# Side-chain substitutions in an antibody Fv against a FabA/FabZ dehydratase

The target was a β-hydroxyacyl-(acyl-carrier-protein) dehydratase, FabA/FabZ, from Pseudomonadota.

Target sequence: MADFHWIVPNDHPAFAGHFPGKPIVPGVVLLDRAILFAEQLLGQPNLAWQVGNAKFFSPVGPAENLIFALEAKASGSIAFTVRTADRDVASGSLKPPTP

Starting Fv, with each chain numbered sequentially: VH: EVQLVESGGGLVQPGGSLRLSCAASGFTLSNNIMNWVRQAPGKGLEWVGEINYKRTSGTTHYAESVKGRFTISRDDSKNSLYLQMNSLKTEDTAVYYCARLAAGYFDYSGSGKNKKPWGQGTTVTVSS VL: DIVMTQTPLSLSVTPGQPASISCKSSQSVNEDDDWTWLNWVLQKPGQSPQRLIYEVSKRSSGVPDRFSGSGSGTDFTLKISRVEAEDVGVYYCMQIVDGITFGQGTKLEIK

The predicted pose of the binder on its target:
């Protein structure tokens, strides 16, 4: 298990369209962040990941401190959870490219 | 060129101890899930255990047949994997391989290819 | 533990003829309903094992297209369309979902 921290920027580009007056981080932004942290875990950038089943439990807005917990499994897949200090935000799995 | 070379096998009496080594070259061992697999004479392959990436605290898991007796570790400065075997039994007699078995393993050095995910093996004989 | 059961345990095949090996798992080898981690491994005489097939049906680099894997759920098959002399060895199915377990192995010989 490895933890990665991300503070949602107040001016994240996604907020302009998602949603005016009620900024909410799109699920795809959370998935992109999970992938970036998985590449950091493996020490390799720009991999062609496959995303497994992802679940989104609560919305996230600007300035929230997110904790991404990543666990590498024996298969080589990576499980991740996303939480704040006191609530669950998302979970899913990633499959890295095979060599 | 990616290589895994096992060593440290030999003859040992029941109840004894032995430490196997696996020297890795062409990739950074601590950035990979590494496995030990064994093969008793005339028998099939049996998984022994794994050690996870360094960044995940390098957690280990073991087959029930060896749990509590065998310990997997690594030395990053030597790019080497180890299997410490204690309280050895005659049924531990086998050729021992180190291997990268996970589907998602990569060359973190950016130059090597993962063409030989198994070593050549080292023989352990437990006999009185 | 997931038990992997192979049949047959040995094959004697005339060169150029097909061969088929069955592997049955005691429970599903799907990881969280996302991926199926079923591999086939070949150990040629006097050599270390080598991966042939991963994720049920994907050939490893350098593996000839006469090798094919198929299956789903708990039933899996490795086929060799035309056996050649270099195909001699012991074939294992293996799973990487709940620990790692291998089938008993199937010895392929040329007749």
């Amino acid at each position: 298990m490895a933890d990665f921290h991300w503070i949602v920027p107040n001016d994240h580009p996604a907020f302009a369209g998602h949603f005016p007056g009620k900024p909410i981080v799109p699920g795809v932004v959370l998935l992109d962040r999970a992938i970036l942290f998985a590449e950091q875990l493996l020490g390799q950038p720009n991999l062609a990941w496959q995303v497994g089943n992802a679940k989104f439990f609560s919305p996230v807005g600007p300035a929230e401190n997110l904790i991404f917990a990543l666990e590498a499994k024996a298969s080589g897949s990576i499980a991740f959870t996303v939480r704040t200090a006191d609530r669950d935000v998302a979970s899913g799995s990633l499959k890295p490219p095979t060599p | 060129e990616v290589q895994l070379v096992e060593s440290g096998g030999g003859l040992v009496q029941p109840g004894g101890s032995l430490r196997l080594s696996c020297a890795a070259s062409g990739f950074t061992l601590s950035n990979n899930i590494m496995n030990w697999v064994r093969q008793a004479p005339g028998k099939g392959l049996e998984w022994v255990g794994e050690i996870n990436y360094k960044r995940t605290s390098g957690t280990t898991h073991y087959a029930e047949s060896v749990k509590g007796r065998f310990t997997i570790s690594r030395d990053d400065s030597k790019n080497s994997l180890y299997l410490q075997m204690n309280s050895l039994k005659t049924e531990d007699t086998a050729v021992y391989y180190c291997a990268r078995l996970a589907a998602g393993y990569f060359d973190y050095s950016g130059s090597g290819k993962n063409k030989k995910p198994w070593g050549q093996g080292t023989t352990v004989t437990v006999s009185s | 533990d997931i038990v992997m059961t192979q049949t047959p345990l040995s094959l004697s095949v005339t060169p150029g003829q097909p061969a088929s090996i069955s592997c049955k798992s005691s429970q599903s080898v799907n990881e969280d309903d996302d991926w199926t981690w079923l591999n086939w491994v070949l150990q040629k005489p006097g050599q270390s094992p080598q991966r042939l097939i991963y994720e049920v049906s994907k050939r490893s680099s350098g593996v000839p297209d006469r090798f094919s894997g198929s299956g789903s759920g708990t039933d899996f098959t490795l086929k060799i369309s035309r056996v050649e002399a270099e195909d001699v060895g012991v074939y294992y199915c293996m799973q990487i979902v709940d620990g790692i377990t291998f089938g008993q192995g199937t010895k392929l010989e040329i007749k």

All structures and binding outcomes described here were computed, not measured.

## Round 1

Changing H:Asn52 to Val in the heavy chain and L:Trp35 to Asp in the light chain seemed, in the predictions, to hurt binding. In CDR-H2, H:Asn52 had hydrogen-bonded to the backbone of Ala72 (target residues carry no prefix). In CDR-L1, L:Trp35 had lain across Gly52, Ser77, Ser93, Leu94 and Lys95. The variant could not be placed reliably. Valine has no hydrogen-bonding side chain and aspartate cannot cover the area of an indole, so either loss may have mattered.

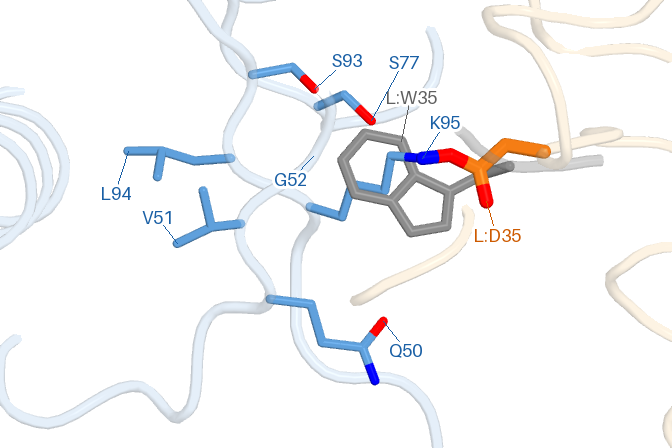
L:Trp35 to Asp, with the old side chain gray, the new one orange, and target residues including Gly52, Ser93, Leu94 and Lys95 blue. Here and below, any dashes link polar atoms that lie close in one sampled model; some don't hold up in repeat predictions, and the text doesn't count them.

## Round 2

Due to H:Ile33 to Pro and H:Arg55 to Tyr, the predicted interaction was undermined. H:Ile33, in CDR-H1, had rested against Ala74, while H:Arg55, in CDR-H2, had touched Leu41 and donated a hydrogen bond to the Gln40 backbone. No dependable binding geometry emerged. Proline might have distorted its loop, or tyrosine might have been a poor substitute for the flexible arginine beside the target's helix.

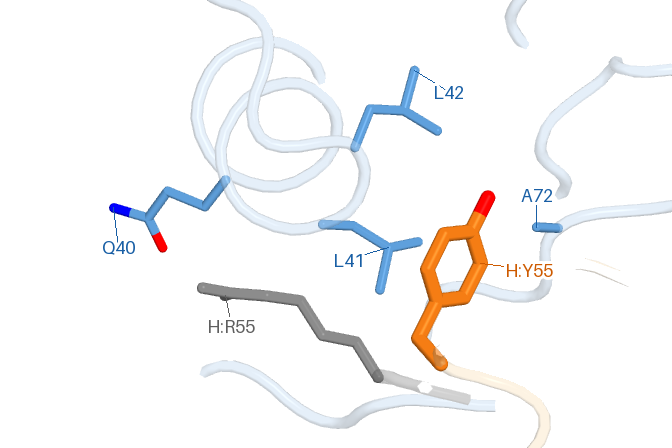
H:Arg55 to Tyr, shown with Gln40, Leu41, Leu42 and Ala72.

## Round 3

The binder with H:Ile33 to Leu and H:Arg55 to Tyr was predicted to underperform the incumbent, still the starting design. The same contacts with Ala74, Gln40 and Leu41 were at stake, and the new arrangement was again uncertain. Because the milder leucine also accompanied a decline, suspicion fell on the shared tyrosine, although it was never tested alone.

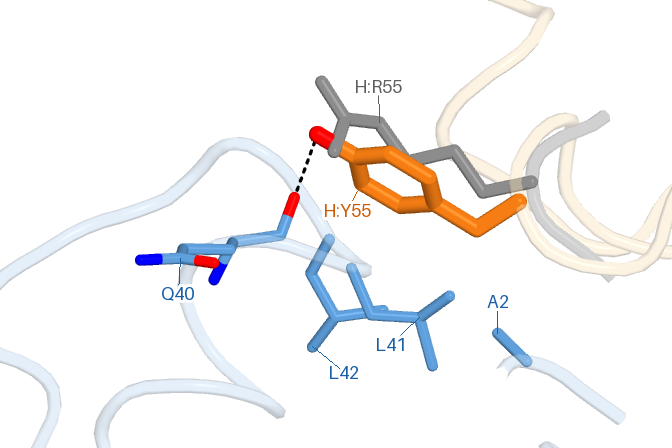
H:Arg55 to Tyr, shown with Ala2, Gln40, Leu41 and Leu42.

## Round 4

In our computational screen, H:Gly104 to Leu with H:Tyr105 to Phe was predicted to weaken binding. Within CDR-H3, the glycine had grazed Ser75, Gly76, Pro96 and Pro97, and the tyrosine had leaned on Pro99. The variant had no well-defined position on the target. Phenylalanine preserved the ring, whereas leucine added bulk where there had been no side chain, making it the more drastic change.

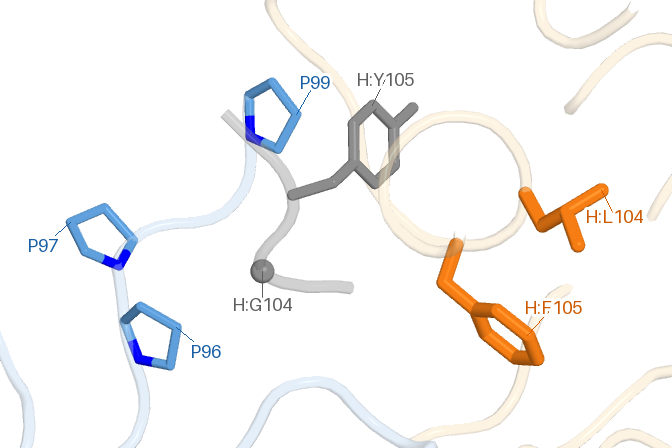
H:Gly104 to Leu and H:Tyr105 to Phe, overlaid on the earlier design's pose beside Pro96, Pro97 and Pro99.

## Round 5

On its own, H:Gly104 to Leu appeared to harm modelled binding, so this half of the previous pair sufficed for a loss. No trustworthy complex showed what replaced the light contacts with Ser75, Gly76, Pro96 and Pro97. Glycine probably let CDR-H3 fit between these two target loops, through its small size or its backbone freedom.

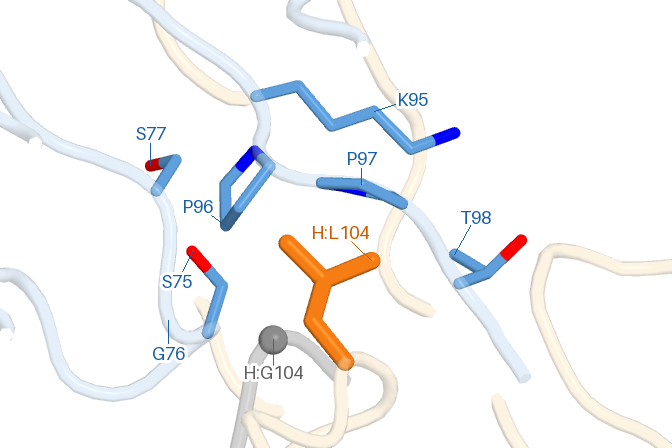
H:Gly104 to Leu, with the target segments Ser75 to Ser77 and Lys95 to Thr98.

## Round 6

Owing to H:Lys115 to Tyr, the computed interaction was reinforced, and the variant became the incumbent. Neither side chain at this CDR-H3 position touched the target consistently, so local contacts did not explain the gain. Elsewhere, H:Arg55 acquired packing against Leu42 and Gly43. Exchanging a flexible cation for an aromatic ring may have acted indirectly, through the shape of the loop.

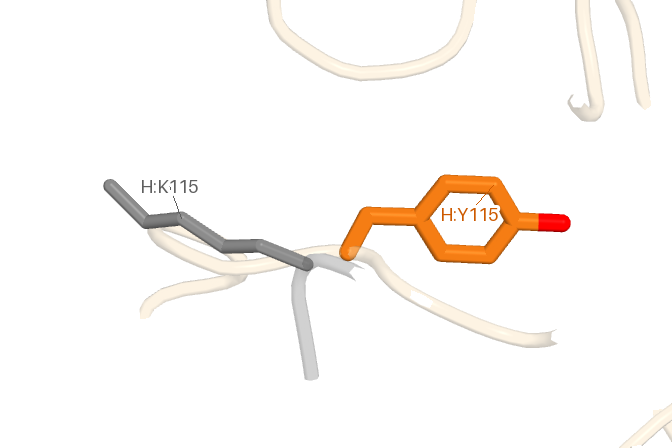
H:Lys115 to Tyr, with the old binder overlaid on the new pose and no target residue near enough to draw.

## Round 7

The binder with H:Phe106 to Ile was predicted to roughly match the incumbent, which stayed in place. This CDR-H3 phenylalanine had pressed against Leu42 and Gln44, with its backbone hydrogen-bonded to Gln44. Isoleucine met Leu47 instead. One hydrophobic arrangement apparently compensated for the other, suggesting that the site did not require an aromatic ring.

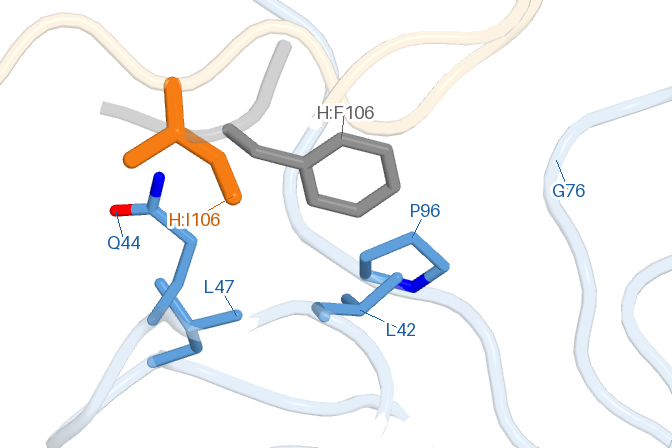
H:Phe106 to Ile, shown with Leu42, Gln44, Leu47, Gly76 and Pro96.

## Round 8

In the screen, H:Phe106 to Ile combined with L:Ile96 to Gln was predicted to strengthen binding greatly, and both were carried forward. H:Ile106 again met Leu47, and L:Gln96, in CDR-L3, kept its predecessor's contact with Ser75. The H:Gly104 backbone gained hydrogen bonds to Gln44 and the Pro97 backbone, and H:Asn31 reached Leu42. Meanwhile, H:Ile33 left Ala74, and H:Arg55 left Leu42 and Gly43.

Since H:Ile106 alone had been neutral, the gain pointed to the glutamine, by itself or in cooperation with the isoleucine. An amide plausibly suited the serine and exposed backbone of this target loop better than a hydrocarbon did.

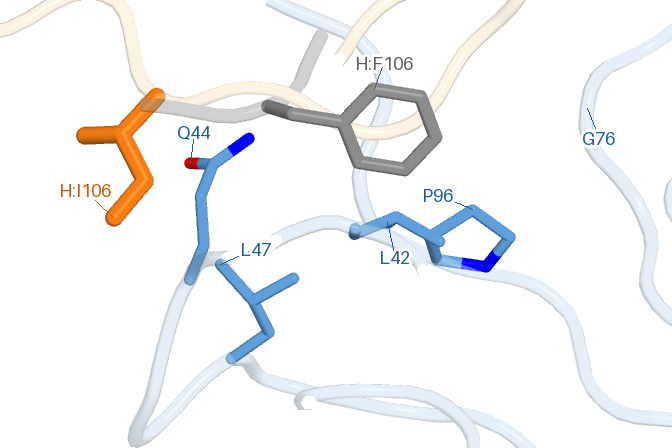
H:Phe106 to Ile, with target residues including Leu42, Gln44 and Leu47.

## Round 9

Together, L:Trp35 to Asp and L:Tyr54 to Asn seemed to damage predicted binding severely. The tryptophan had spanned two target strands, covering Gln50 to Gly52 and Ser93 to Lys95, and the framework tyrosine had rested on Thr98. The variant found no convincing placement. Trading both rings for small polar groups probably removed much of the light chain's packing surface, though their shares could not be separated.

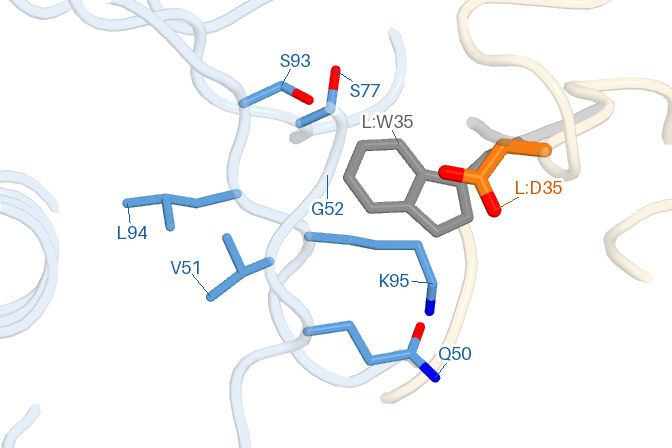
L:Trp35 to Asp, overlaid on the earlier design's pose near Gln50 to Gly52, Ser77 and Ser93 to Lys95.

## Round 10

As a result of H:Ala102 to Phe, the modelled interaction was badly undermined. This CDR-H3 alanine had only brushed Ala74, Ser75 and Gly76, and the phenylalanine's contacts could not be established. Light contact need not mean spare room, and the ring probably disturbed the close approach of CDR-H3 to this target loop.

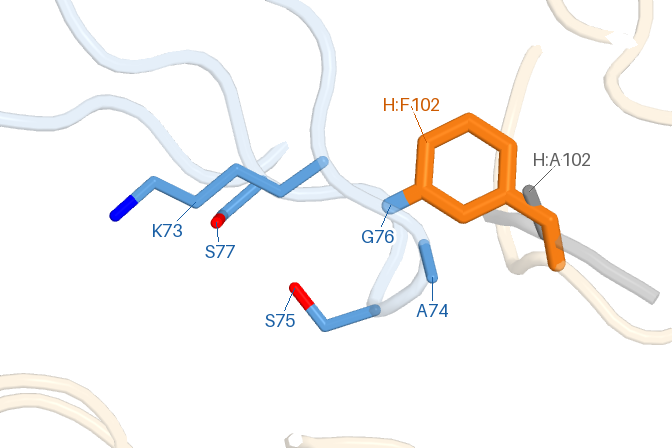
H:Ala102 to Phe, beside the target segment Lys73 to Ser77.

## Round 11

The binder with L:Glu31 to Gln was expected to bind about as well as the incumbent and was not retained. The CDR-L1 glutamate had formed a salt bridge with Lys73 and a hydrogen bond with Ser77, whereas glutamine merely skimmed those residues and Ser75. The lost bonds apparently contributed little net stability, as is common when water competes for polar groups.

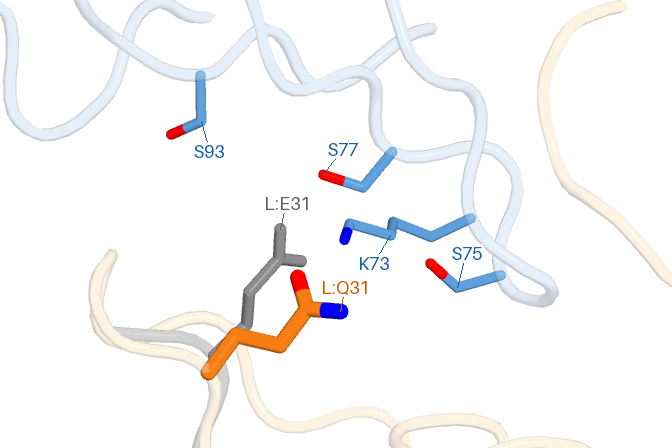
L:Glu31 to Gln, shown with Lys73, Ser75, Ser77 and Ser93.

## Round 12

In our calculations, H:Ala103 to Leu was predicted to leave binding essentially unchanged, and the incumbent stood. This CDR-H3 position kept its main-chain hydrogen bond with Ser75 and its contact with Thr98, while the longer side chain also reached Lys95 and Pro96. H:Ile106 gained contact with Pro97. However, hydrogen bonds from H:Gly104 to the Pro97 backbone and from L:Arg51 to the Pro99 backbone disappeared, perhaps cancelling the added packing.

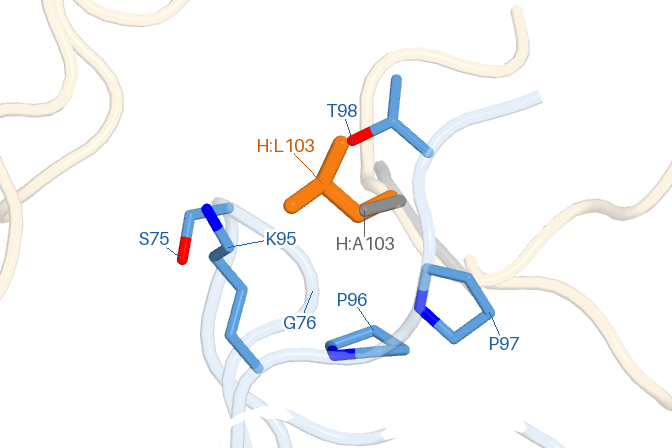
H:Ala103 to Leu, shown with Ser75, Gly76 and Lys95 to Thr98.

## Round 13

Pairing L:Glu31 to Asp with L:Tyr54 to Trp seemed to help computed binding, and both entered the incumbent. The shorter aspartate gave up the Lys73 salt bridge and only grazed Ser77. Tryptophan extended the existing Thr98 contact to Pro99. Elsewhere, L:Asp33 gained hydrogen bonds to Asn53 and Ser93, and H:Arg55 met Ala2, while L:Trp35 lost Gln50 and L:Arg51 lost its bond to Pro99. Indole rings pack well against proline, which offered one explanation, but neither substitution was tested alone.

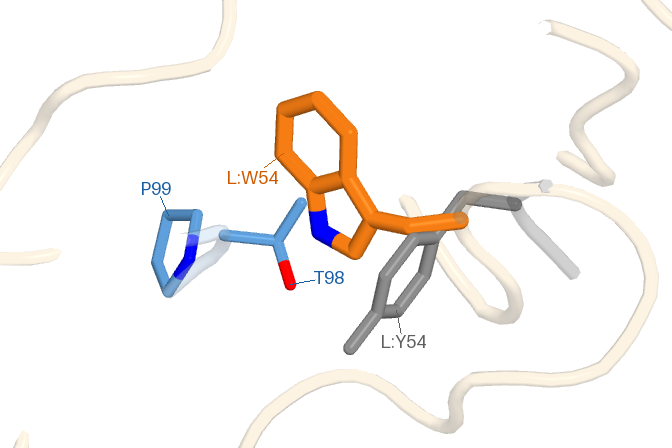
L:Tyr54 to Trp, beside Thr98 and Pro99.

## Round 14

Due to H:Ala102 to Thr and L:Trp35 to Tyr, the predicted interaction was sharply weakened. The alanine had sat lightly against Ala74 to Gly76, and the tryptophan had covered Gly52, Ser77 and Ser93 to Lys95. The new complex was too uncertain to interpret. Branched threonine may have crowded the first site, or the smaller tyrosine ring may have underfilled the second.

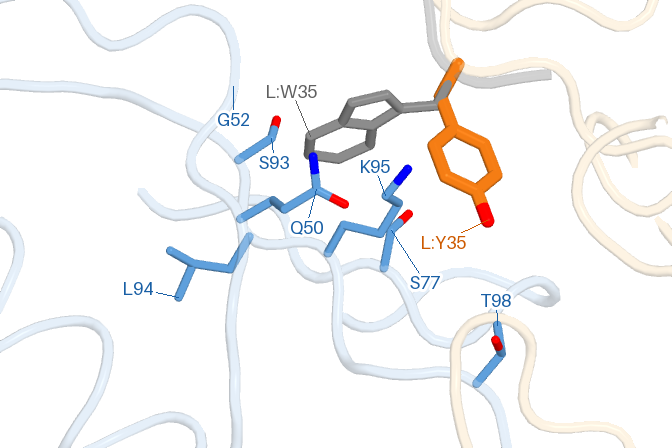
L:Trp35 to Tyr, overlaid on the earlier design's pose near Gly52, Ser77 and Ser93 to Lys95.

## Round 15

The binder with H:Thr56 to Tyr and H:Ala102 to Gln was predicted to fall far short of the incumbent. In CDR-H2, threonine had touched only Met1, whereas tyrosine bonded to the Met1 backbone and packed against Met1, Ala2 and Glu71. Glutamine bonded to the Ala74 backbone and pressed on Ala74 to Gly76, which alanine had only brushed. L:Gln96 gained a main-chain bond with Ser75, but hydrogen bonds from H:Asn52 to Ala72 and from L:Ser61 to Pro99 were lost.

The contacts did not readily explain so large a decline. Accommodating a bigger residue in place of H:Ala102 may have strained the wider fit, consistent with rounds 10 and 14, although the tyrosine could also have contributed.

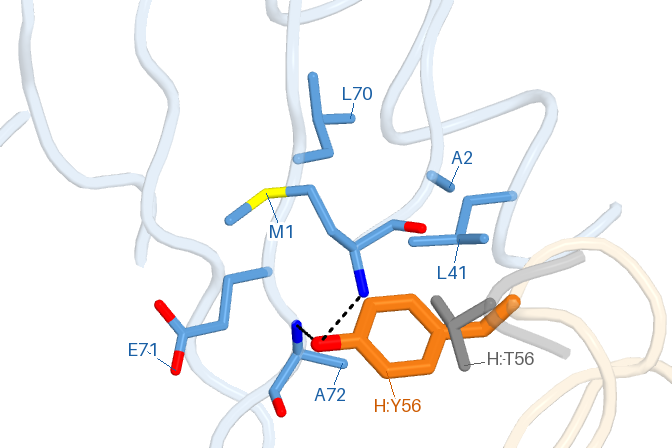
H:Thr56 to Tyr, shown with Met1, Ala2, Leu41 and Leu70 to Ala72.

## Round 16

In our computational screen, H:Ile33 to Val with H:Tyr115 to Met was predicted to weaken binding greatly. Valine lost the isoleucine's faint contacts with Ala72 and Lys73. H:Tyr115 had by now come to rest on Pro99, whereas methionine found no lasting partner. L:Asp33 gained a hydrogen bond to the Asn53 backbone. A cost from removing the tyrosine would agree with round 6, but the valine's part remained unresolved.

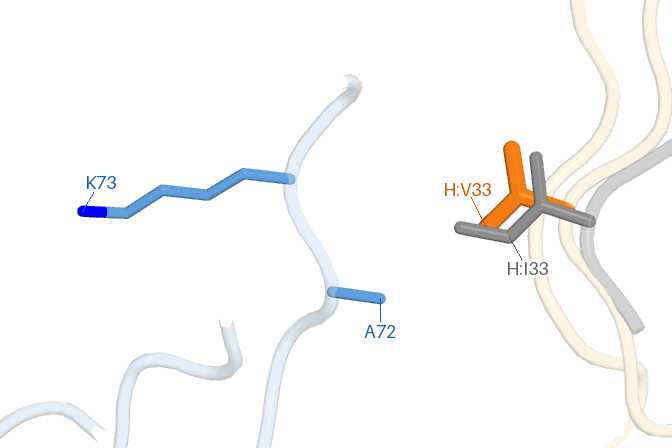
H:Ile33 to Val, beside Ala72 and Lys73.

## The final design and the target's preferences

The best design came from round 13 and carried H:Phe106 to Ile, H:Lys115 to Tyr, L:Glu31 to Asp, L:Tyr54 to Trp and L:Ile96 to Gln. It was predicted to bind far better than the start, with moderate confidence in the modelled interface.

Final Fv: VH: EVQLVESGGGLVQPGGSLRLSCAASGFTLSNNIMNWVRQAPGKGLEWVGEINYKRTSGTTHYAESVKGRFTISRDDSKNSLYLQMNSLKTEDTAVYYCARLAAGYIDYSGSGKNYKPWGQGTTVTVSS VL: DIVMTQTPLSLSVTPGQPASISCKSSQSVNDDDDWTWLNWVLQKPGQSPQRLIWEVSKRSSGVPDRFSGSGSGTDFTLKISRVEAEDVGVYYCMQQVDGITFGQGTKLEIK

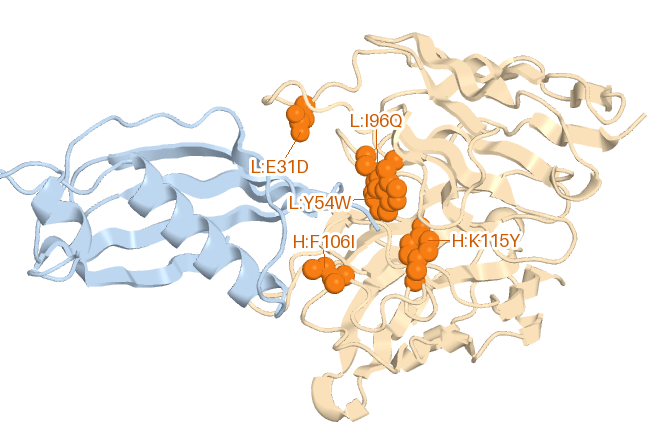
The final complex, with the target pale blue, the binder pale orange and side chains that differ from the start as orange spheres.

The predictions favored broad aromatic surfaces at two sites: L:Trp35 over the strands bearing Gly52 and Ser93 to Lys95, and L:Trp54, H:Tyr105 and H:Tyr115 around the terminal Pro99. Lys95 was also met by L:Trp37 and by a salt bridge from L:Glu55. On the target's leucine patch, H:Tyr53 covered Leu41 and Leu42, and H:Ile106 supplied a hydrophobic partner for Leu47.

Along Ala72 to Gly76, the predictions favored small residues and hydrogen bonds to the target's backbone. H:Ala102 and H:Gly104 appeared to permit close approach, while H:Asn52, L:Gln96 and the H:Ala103 main chain bonded to Ala72, Ala74 and Ser75, respectively. Leucine was tolerated in place of H:Ala103, and the salt bridge from L:Glu31 to Lys73 was dispensable.

The changes most clearly disfavored were larger side chains at H:Ala102 and H:Gly104. On the weaker evidence of paired substitutions, the predictions also argued against shrinking L:Trp35, placing tyrosine at H:Arg55 or giving up the ring of H:Tyr115.